# A nanobody against a Roseospirillum parvum DNA-binding domain

The target is the lambda repressor-like DNA-binding domain of a predicted transcriptional regulator from Roseospirillum parvum. All structures and binding effects here come from computation, and none has been measured.

Target sequence: MNLRAIKHRAIDIRGLLHKRGLTLTGVALAAGLPEAACRVALRQPYYHAEQAIARALDTTAQRLFPERYEPDGTPLHPPKDGSAAAVRPASQKRDCA

Starting nanobody (VHH): QVQLQESGGGLVQAGGSLRLSCAASGNTSNIIFSGWYRQAPGKEREFVASILKDSVFFYADSVKGRFTISRDNAKNTVYLQMNSLKPEDTAVYYCAVISRGVQNPYGLSPYWGQGTQVTVSS

This is the structural model for those sequences.
């Protein structure tokens, strides 16, 4: 996947989320991931963030990131064993308001 | 603008069940996310489960198949049904919501409940 195609997909995904009243940060937080996780997933393989974006857009991660999955949907980048939900909820220090 | 009231915690034997409730009041029309987090003594607060836009559900791997999150929109209440409880589920459980800002729709405002204690004895 070249950089030009990656940028176009990132724009498309942000647009689709925006139409639904969502942001990449909001999706990451809802999935229990670090707040930047979905932004990172736009540039590089990140299984859990891809799954979260796909669920938010009512589609599959394979459809969004076909180069990261086998044709049957098996990830080429599986999560590590014992992976848990995101270690930190959204900015706990900002929640003291 | 949003107030959260948790209830339903308590002491339960391992293998038992509890149902937590989180009633939201105030300006609830802009809520895009409702969820549950927990914090055990000496540990960081961790994600448990959430509902995004009333239709997309997320669960931590440690609770999948045992916990179910749901929402009653008429009551503005989010529930966490906890089955097959284990001692490691012992924690303070916090309800959280995130809403879009009224004056700044690109801003996200988190709101937290005070927490409810769940203690699972062996």
């Amino acid at each position: 996947m070249n950089l030009r195609a990656i940028k176009h997909r990132a724009i498309d995904i942000r647009g689709l989320l925006h139409k639904r009243g969502l942001t990449l940060t909001g999706v990451a937080l809802a999935a229990g991931l670090p707040e930047a996780a979905c932004r990172v997933a736009l540039r590089q393989p990140y299984y859990h963030a891809e799954q979260a974006i796909a669920r938010a857009l009512d589609t599959t991660a394979q459809r969004l990131f076909p180069e990261r999955y086998e044709p049957d949907g098996t990830p080429l980048h599986p999560p590590k064993d014992g992976s848990a939900a995101a270690v930190r909820p959204a900015s706990q220090k900002r929640d003291c308001a | 603008q949003v107030q959260l009231q948790e209830s339903g915690g308590g002491l339960v034997q391992a293998g038992g069940s509890l149902r937590l409730s989180c009633a939201a009041s105030g300006n609830t029309s802009n809520i895009i996310f409702s969820g549950w987090y927990r914090q055990a003594p000496g540990k960081e607060r961790e994600f448990v489960a959430s509902i995004l836009k009333d239709s997309v559900f997320f669960y931590a791997d440690s609770v999948k198949g045992r916990f179910t999150i749901s929402r009653d929109n008429a009551k503005n209440t989010v529930y966490l049904q906890m089955n097959s409880l284990k001692p490691e589920d012992t924690a303070v459980y916090y309800c959280a919501v995130i809403s879009r800002g009224v004056q700044n729709p690109y801003g996200l405002s988190p709101y937290w409940g005070q927490g409810t204690q769940v203690t699972v004895s062996s």

Residues are numbered sequentially along each chain, without an antibody numbering scheme.

The starting design sits on the end of a target helix, L29 to A31. CDR1 residue F33 covers L29 and A30, framework F47 covers A30 to G32, and CDR3 residue I98 meets L29. Binder Y37 and S50 hydrogen-bond to the backbone of L29 and A30, respectively. CDR2 stretches from target L22 to a second helix carrying A52, R55 and A56.

Each mutant is built on, and compared with, the working design, the best one so far. Substitutions are always in the nanobody.

## The A30 patch and its rim

The first mutant is I32P+F58M. In CDR1, I32 grazes target G21, while F58 in CDR2 lies across target A30, A31, A52 and R55. The pair is predicted to be damaging, and no reliable pose emerges. Methionine may cover this alanine-rich surface less well than a flat ring, or proline may distort CDR1.

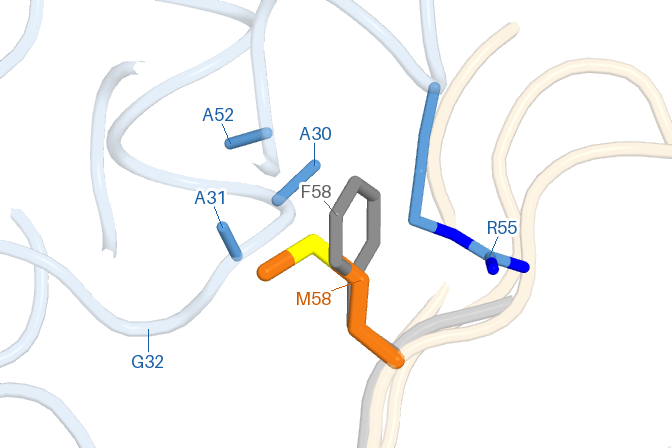
F58M overlaid on the earlier pose near A30, A31, A52 and R55, with the old side chain gray, the new one orange and target residues blue. The close-ups each come from a single predicted structure, whose polar contacts are dashed; only those that persist from model to model count as bonds in the text.

R100F replaces a CDR3 arginine that lightly touches target G21. This is predicted to be damaging, leaving the placement uncertain. A rigid ring may fit beside the target loop less easily than a flexible, polar chain.

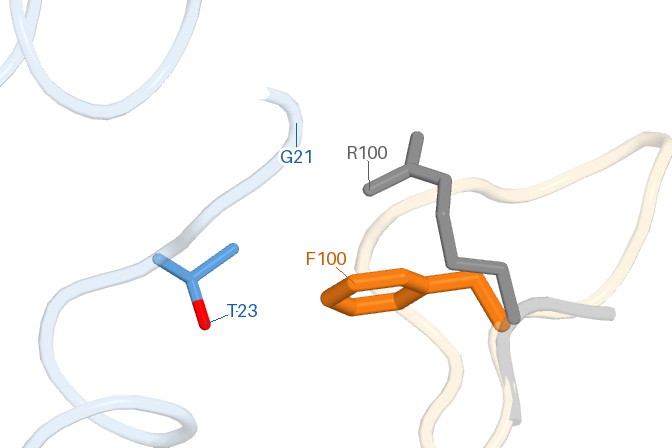
R100F overlaid on the earlier pose, beside target G21 and T23.

S50R+F58I alters two CDR2 residues, the serine bonded to the target's A30 backbone and the ring spanning A30 to R55. The prediction is that it is damaging, with no convincing complex. Arginine probably needs more room than serine's site offers, and isoleucine covers less than phenylalanine.

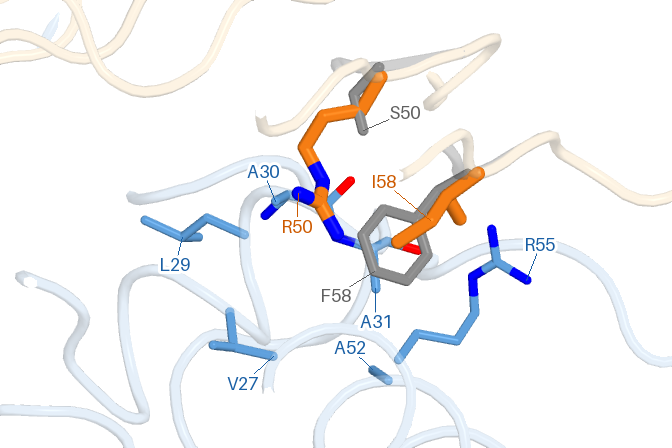
S50R+F58I overlaid on the earlier pose, with target L29, A30, A31, A52 and R55.

In I32L+S50Q, the residues exchanged are those brushing target G21 and bonding to A30. It too is predicted to be damaging, and the nanobody finds no dependable position. Glutamine can donate a hydrogen bond but may be too long here, though the leucine could also contribute.

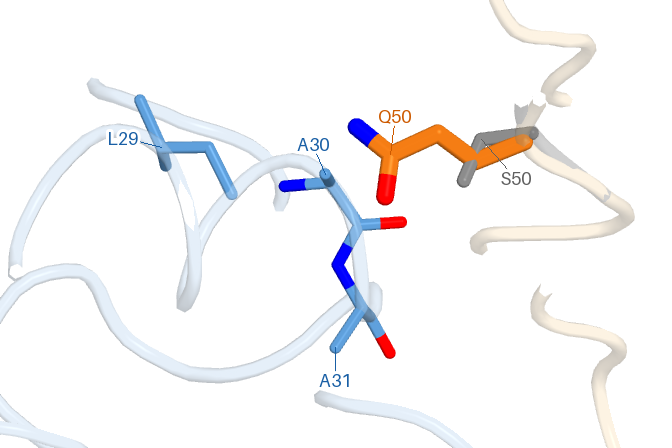
S50Q overlaid on the earlier pose, next to target L29, A30 and A31.

R100S+L108N changes two marginal CDR3 contacts, R100 with target G21 and L108 with T23 and G26. The combination is predicted to be tolerated, without a gain that would justify keeping it. The pose shifts, S100 still skims G21, and N108 has no lasting contact. Neither original side chain seems essential at this stage.

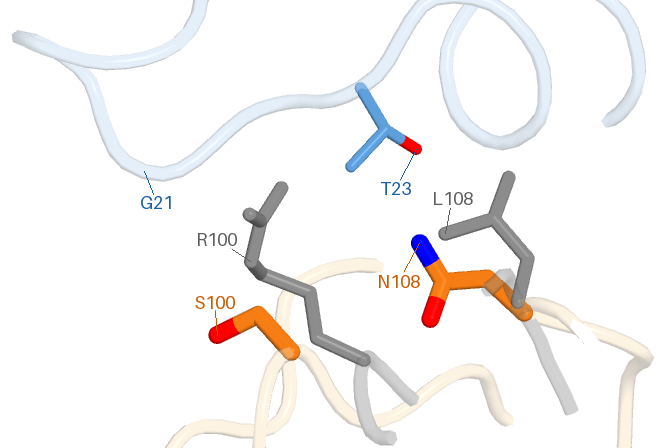
R100S+L108N near target G21 and T23, with the old binder overlaid on the new pose.

F33E+S50E puts acids in place of the ring on target L29 and A30 and the serine bonded to A30. Predicted to be damaging, it yields no trustworthy pose. Burying charge against nonpolar side chains is probably costly, and charged glutamate cannot donate a hydrogen bond to a backbone carbonyl.

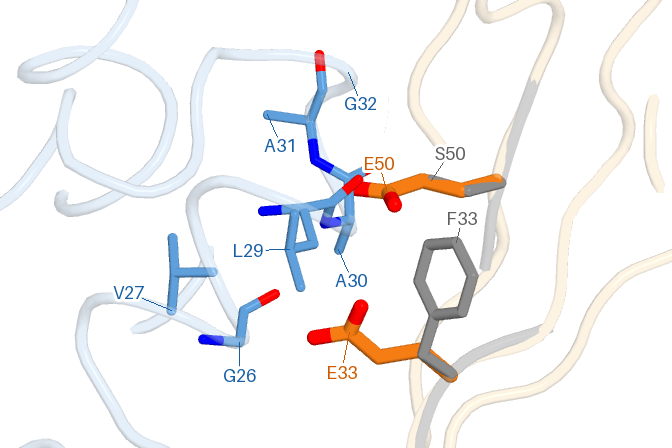
F33E+S50E overlaid on the earlier pose, around target G26, L29, A30 and A31.

F58N+I98L changes the ring over target A30, A31, A52 and R55, together with the isoleucine against L29. The mutant is predicted to be damaging and has no well-defined binding mode. Losing aromatic cover to a small amide is the likelier cause, although the two effects are not separated.

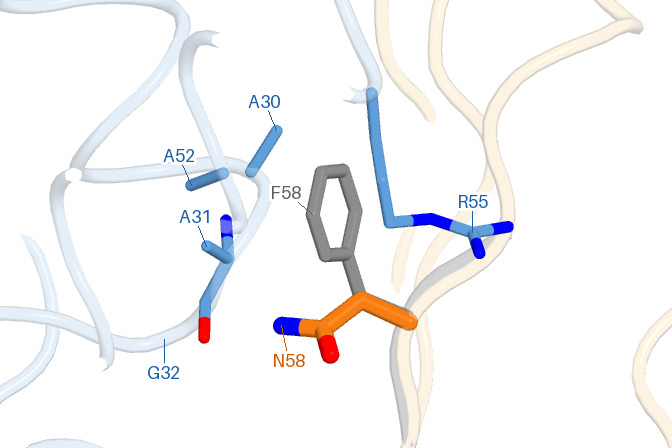
F58N overlaid on the earlier pose, facing target A30, A31, A52 and R55.

## CDR3 and the target's R20 to G26 stretch

L108F enlarges the leucine that grazes target T23 and G26. On its own it is predicted to be damaging, and the pose becomes unreliable. Since asparagine was accommodated here, bulk or ring shape seems a more plausible problem than the loss of leucine.

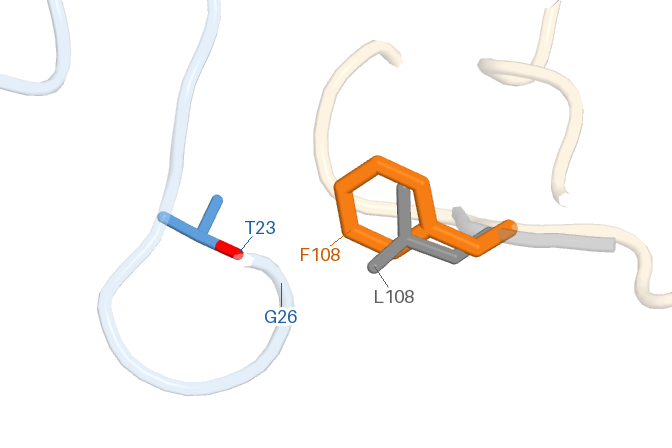
L108F overlaid on the earlier pose, by target T23 and G26.

L52N+L108F combines that ring near T23 and G26 with a change to the CDR2 leucine resting on target L22 and A30. Again the result is predicted to be damaging, with no settled pose. Asparagine would remove a nonpolar contact, but L108F alone could account for the result.

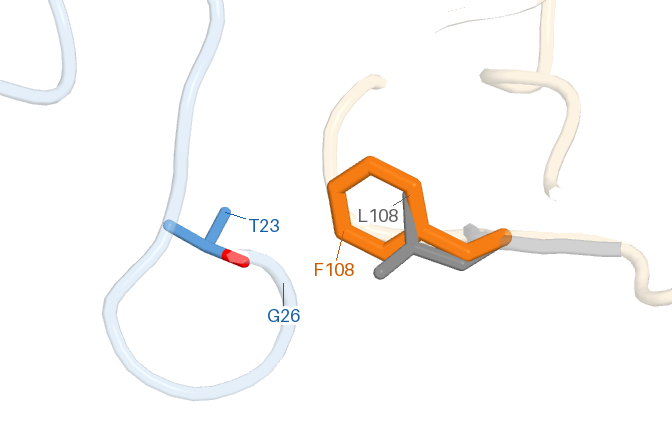
L108F from the double mutant overlaid on the earlier pose, with target T23 and G26.

K53S+P110T shortens the CDR2 lysine lying against target L22 and replaces a CDR3 proline that has no steady contact. This mutant is predicted to be advantageous and becomes the working design. Neither new residue holds a persistent contact, and as the pose shifts, binder Y37 and I98 both lose their hold on target L29. The contacts do not explain the gain.

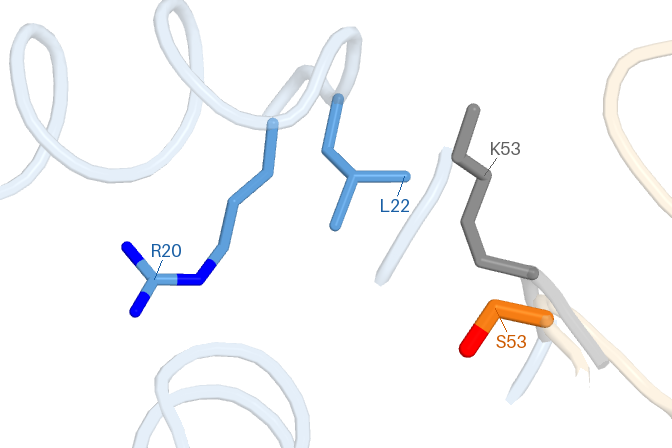
K53S beside target R20 and L22.

S50Q+L52M lengthens two CDR2 side chains: S50, which both bonds to and presses against target A30, and L52, which covers L22 and A30. The pair is predicted to be severely damaging, with no credible complex. Crowding around A30 would fit both this result and the earlier S50Q mutant.

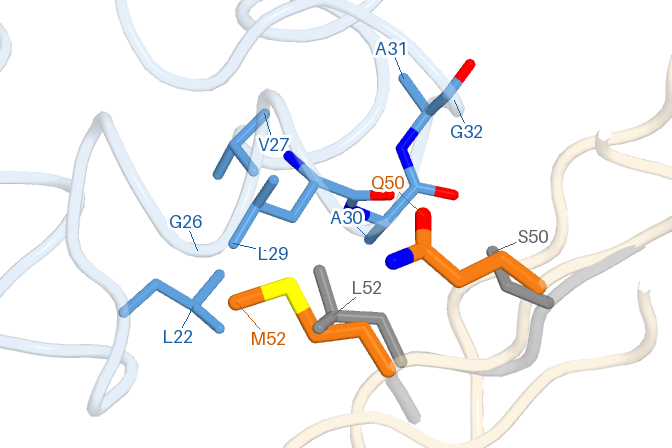
S50Q+L52M overlaid on the earlier pose, among target L22, G26, L29, A30 and A31.

Y106G removes a CDR3 ring that makes no consistent contact with the target. The substitution is predicted to be advantageous and is carried forward. The pose shifts, but G106 stays out of contact too, so the effect is presumably indirect, perhaps through the loop shapes that glycine allows.

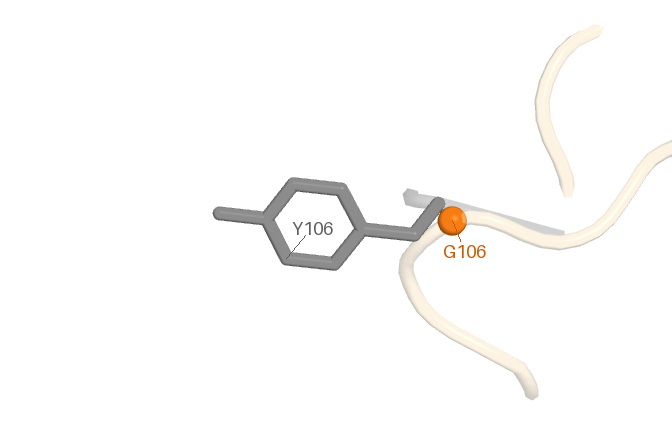
Y106G with the old binder overlaid on the new pose, and no target residue near enough to draw.

D54T+I98L changes one residue in CDR2 and one in CDR3, neither of which now touches the target steadily. It is predicted to be strongly advantageous, and both substitutions enter the working design. In the adjusted pose, T54 rests on target L22, L98 brushes G26 and L29, and binder L52 also reaches A56. Neutral, methyl-bearing threonine plausibly suits L22 better than aspartate does, but credit cannot be assigned to either substitution alone.

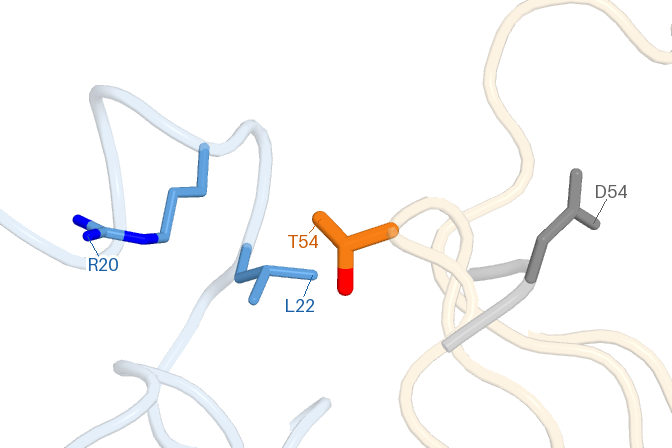
D54T near target R20 and L22, with the old binder overlaid on the new pose.

## Backbone contacts at A30, G21 and R55

S50I+S53F puts larger, nonpolar groups in place of two serines, one bonded to and packed against target A30, the other skimming R20, G21 and L22. The outcome is predicted to be very damaging, and no firm pose remains. Isoleucine gives up the hydrogen bond, and either new side chain may be too bulky.

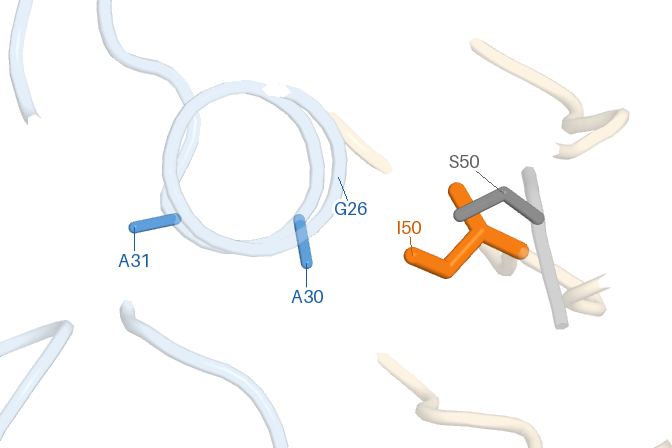
S50I next to target G26, A30 and A31.

I32H+R100S replaces I32, in light contact with target G21, L22, T23 and G26, and R100, which by now hydrogen-bonds to the G21 backbone. This is predicted to be highly damaging, without a reliable placement. R100S was tolerated alongside L108N when the arginine only grazed G21, so the newer bond may matter, or histidine may fit poorly.

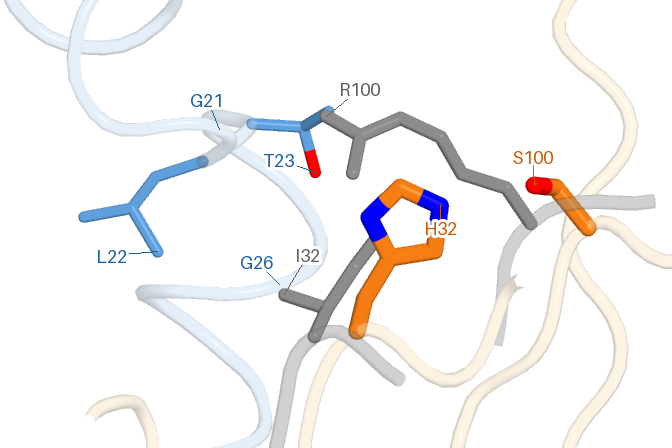
I32H+R100S against target G21, L22, T23 and G26.

V56T+R100K makes conservative changes to the CDR2 valine on target R55 and the arginine bonded to G21. The pair is predicted to be tolerated, and the working design stays as it is. T56 keeps the packing and adds a hydrogen bond to the R55 backbone, while K100 preserves the bond to G21. The extra bond brings no evident benefit.

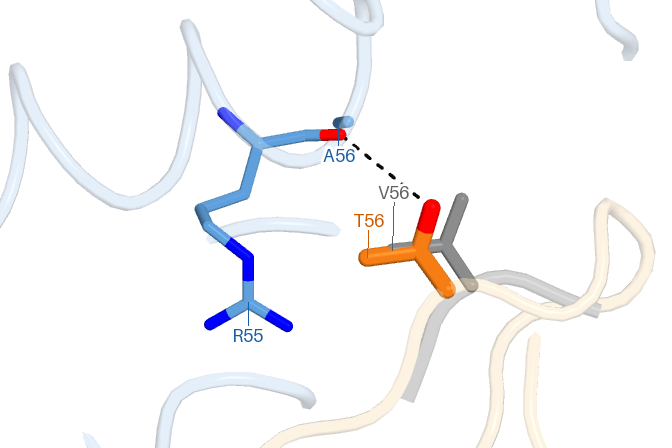
V56T from the double mutant, beside target R55 and A56.

V56T alone tests the same contact with target R55. It is predicted to be neutral and is not kept. Threonine packs on R55 without the extra hydrogen bond, and binder I32 gains a contact with target L22. The branched shape shared by valine and threonine may be what counts.

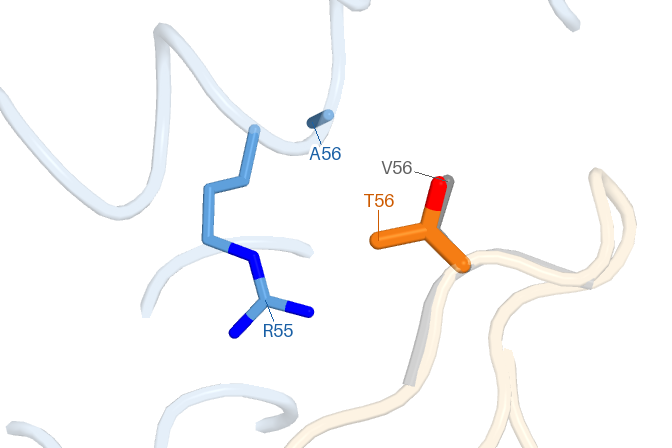
The single substitution V56T, beside target R55 and A56.

R100K alone swaps the residue bonded to the target's G21 backbone. Lysine is predicted to be tolerated but no better, so arginine stays. The bond survives, suggesting that either long, flexible donor can reach G21.

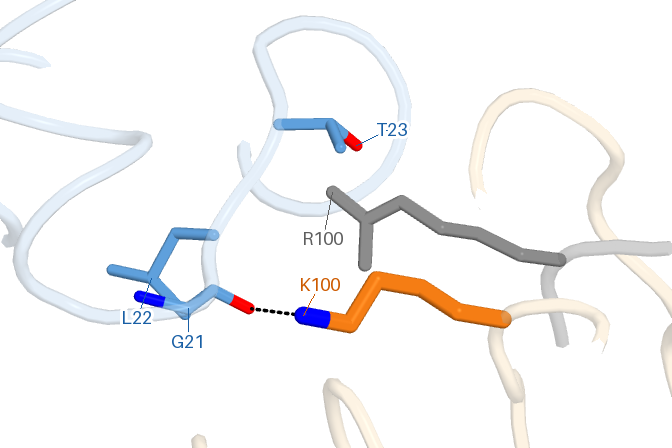
R100K near target G21, L22 and T23.

## What the target wants from a binder

The best design carries K53S+D54T+I98L+Y106G+P110T. It is predicted to be far better than the start, with a confidently modelled interface.

Final nanobody: QVQLQESGGGLVQAGGSLRLSCAASGNTSNIIFSGWYRQAPGKEREFVASILSTSVFFYADSVKGRFTISRDNAKNTVYLQMNSLKPEDTAVYYCAVLSRGVQNPGGLSTYWGQGTQVTVSS

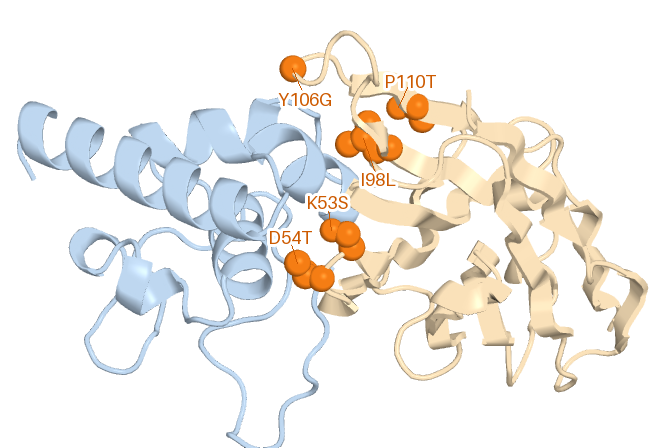
The final complex, with the target pale blue, the binder pale orange and side chains that differ from the start as orange spheres.

The predictions favor nonpolar cover around target A30, supplied by binder F33, F47, L52 and F58, with small S50 bonding to its backbone. Every mutant that changes position 50 or 58 is predicted to be damaging, although each also carries a second substitution.

Around that core, the models favor L52 and uncharged T54 on target L22, valine or threonine at 56 against R55, and arginine or lysine at 100 to reach the G21 backbone. The main chain of binder F57 bonds to target R55, while binder L108 and K64 rest on target T25 and C96. Glycine at 106 is favored even without a direct contact.

The predictions argue against larger residues at 50, acids facing L29 and A30, losing the ring at 58, and phenylalanine at 100 or 108.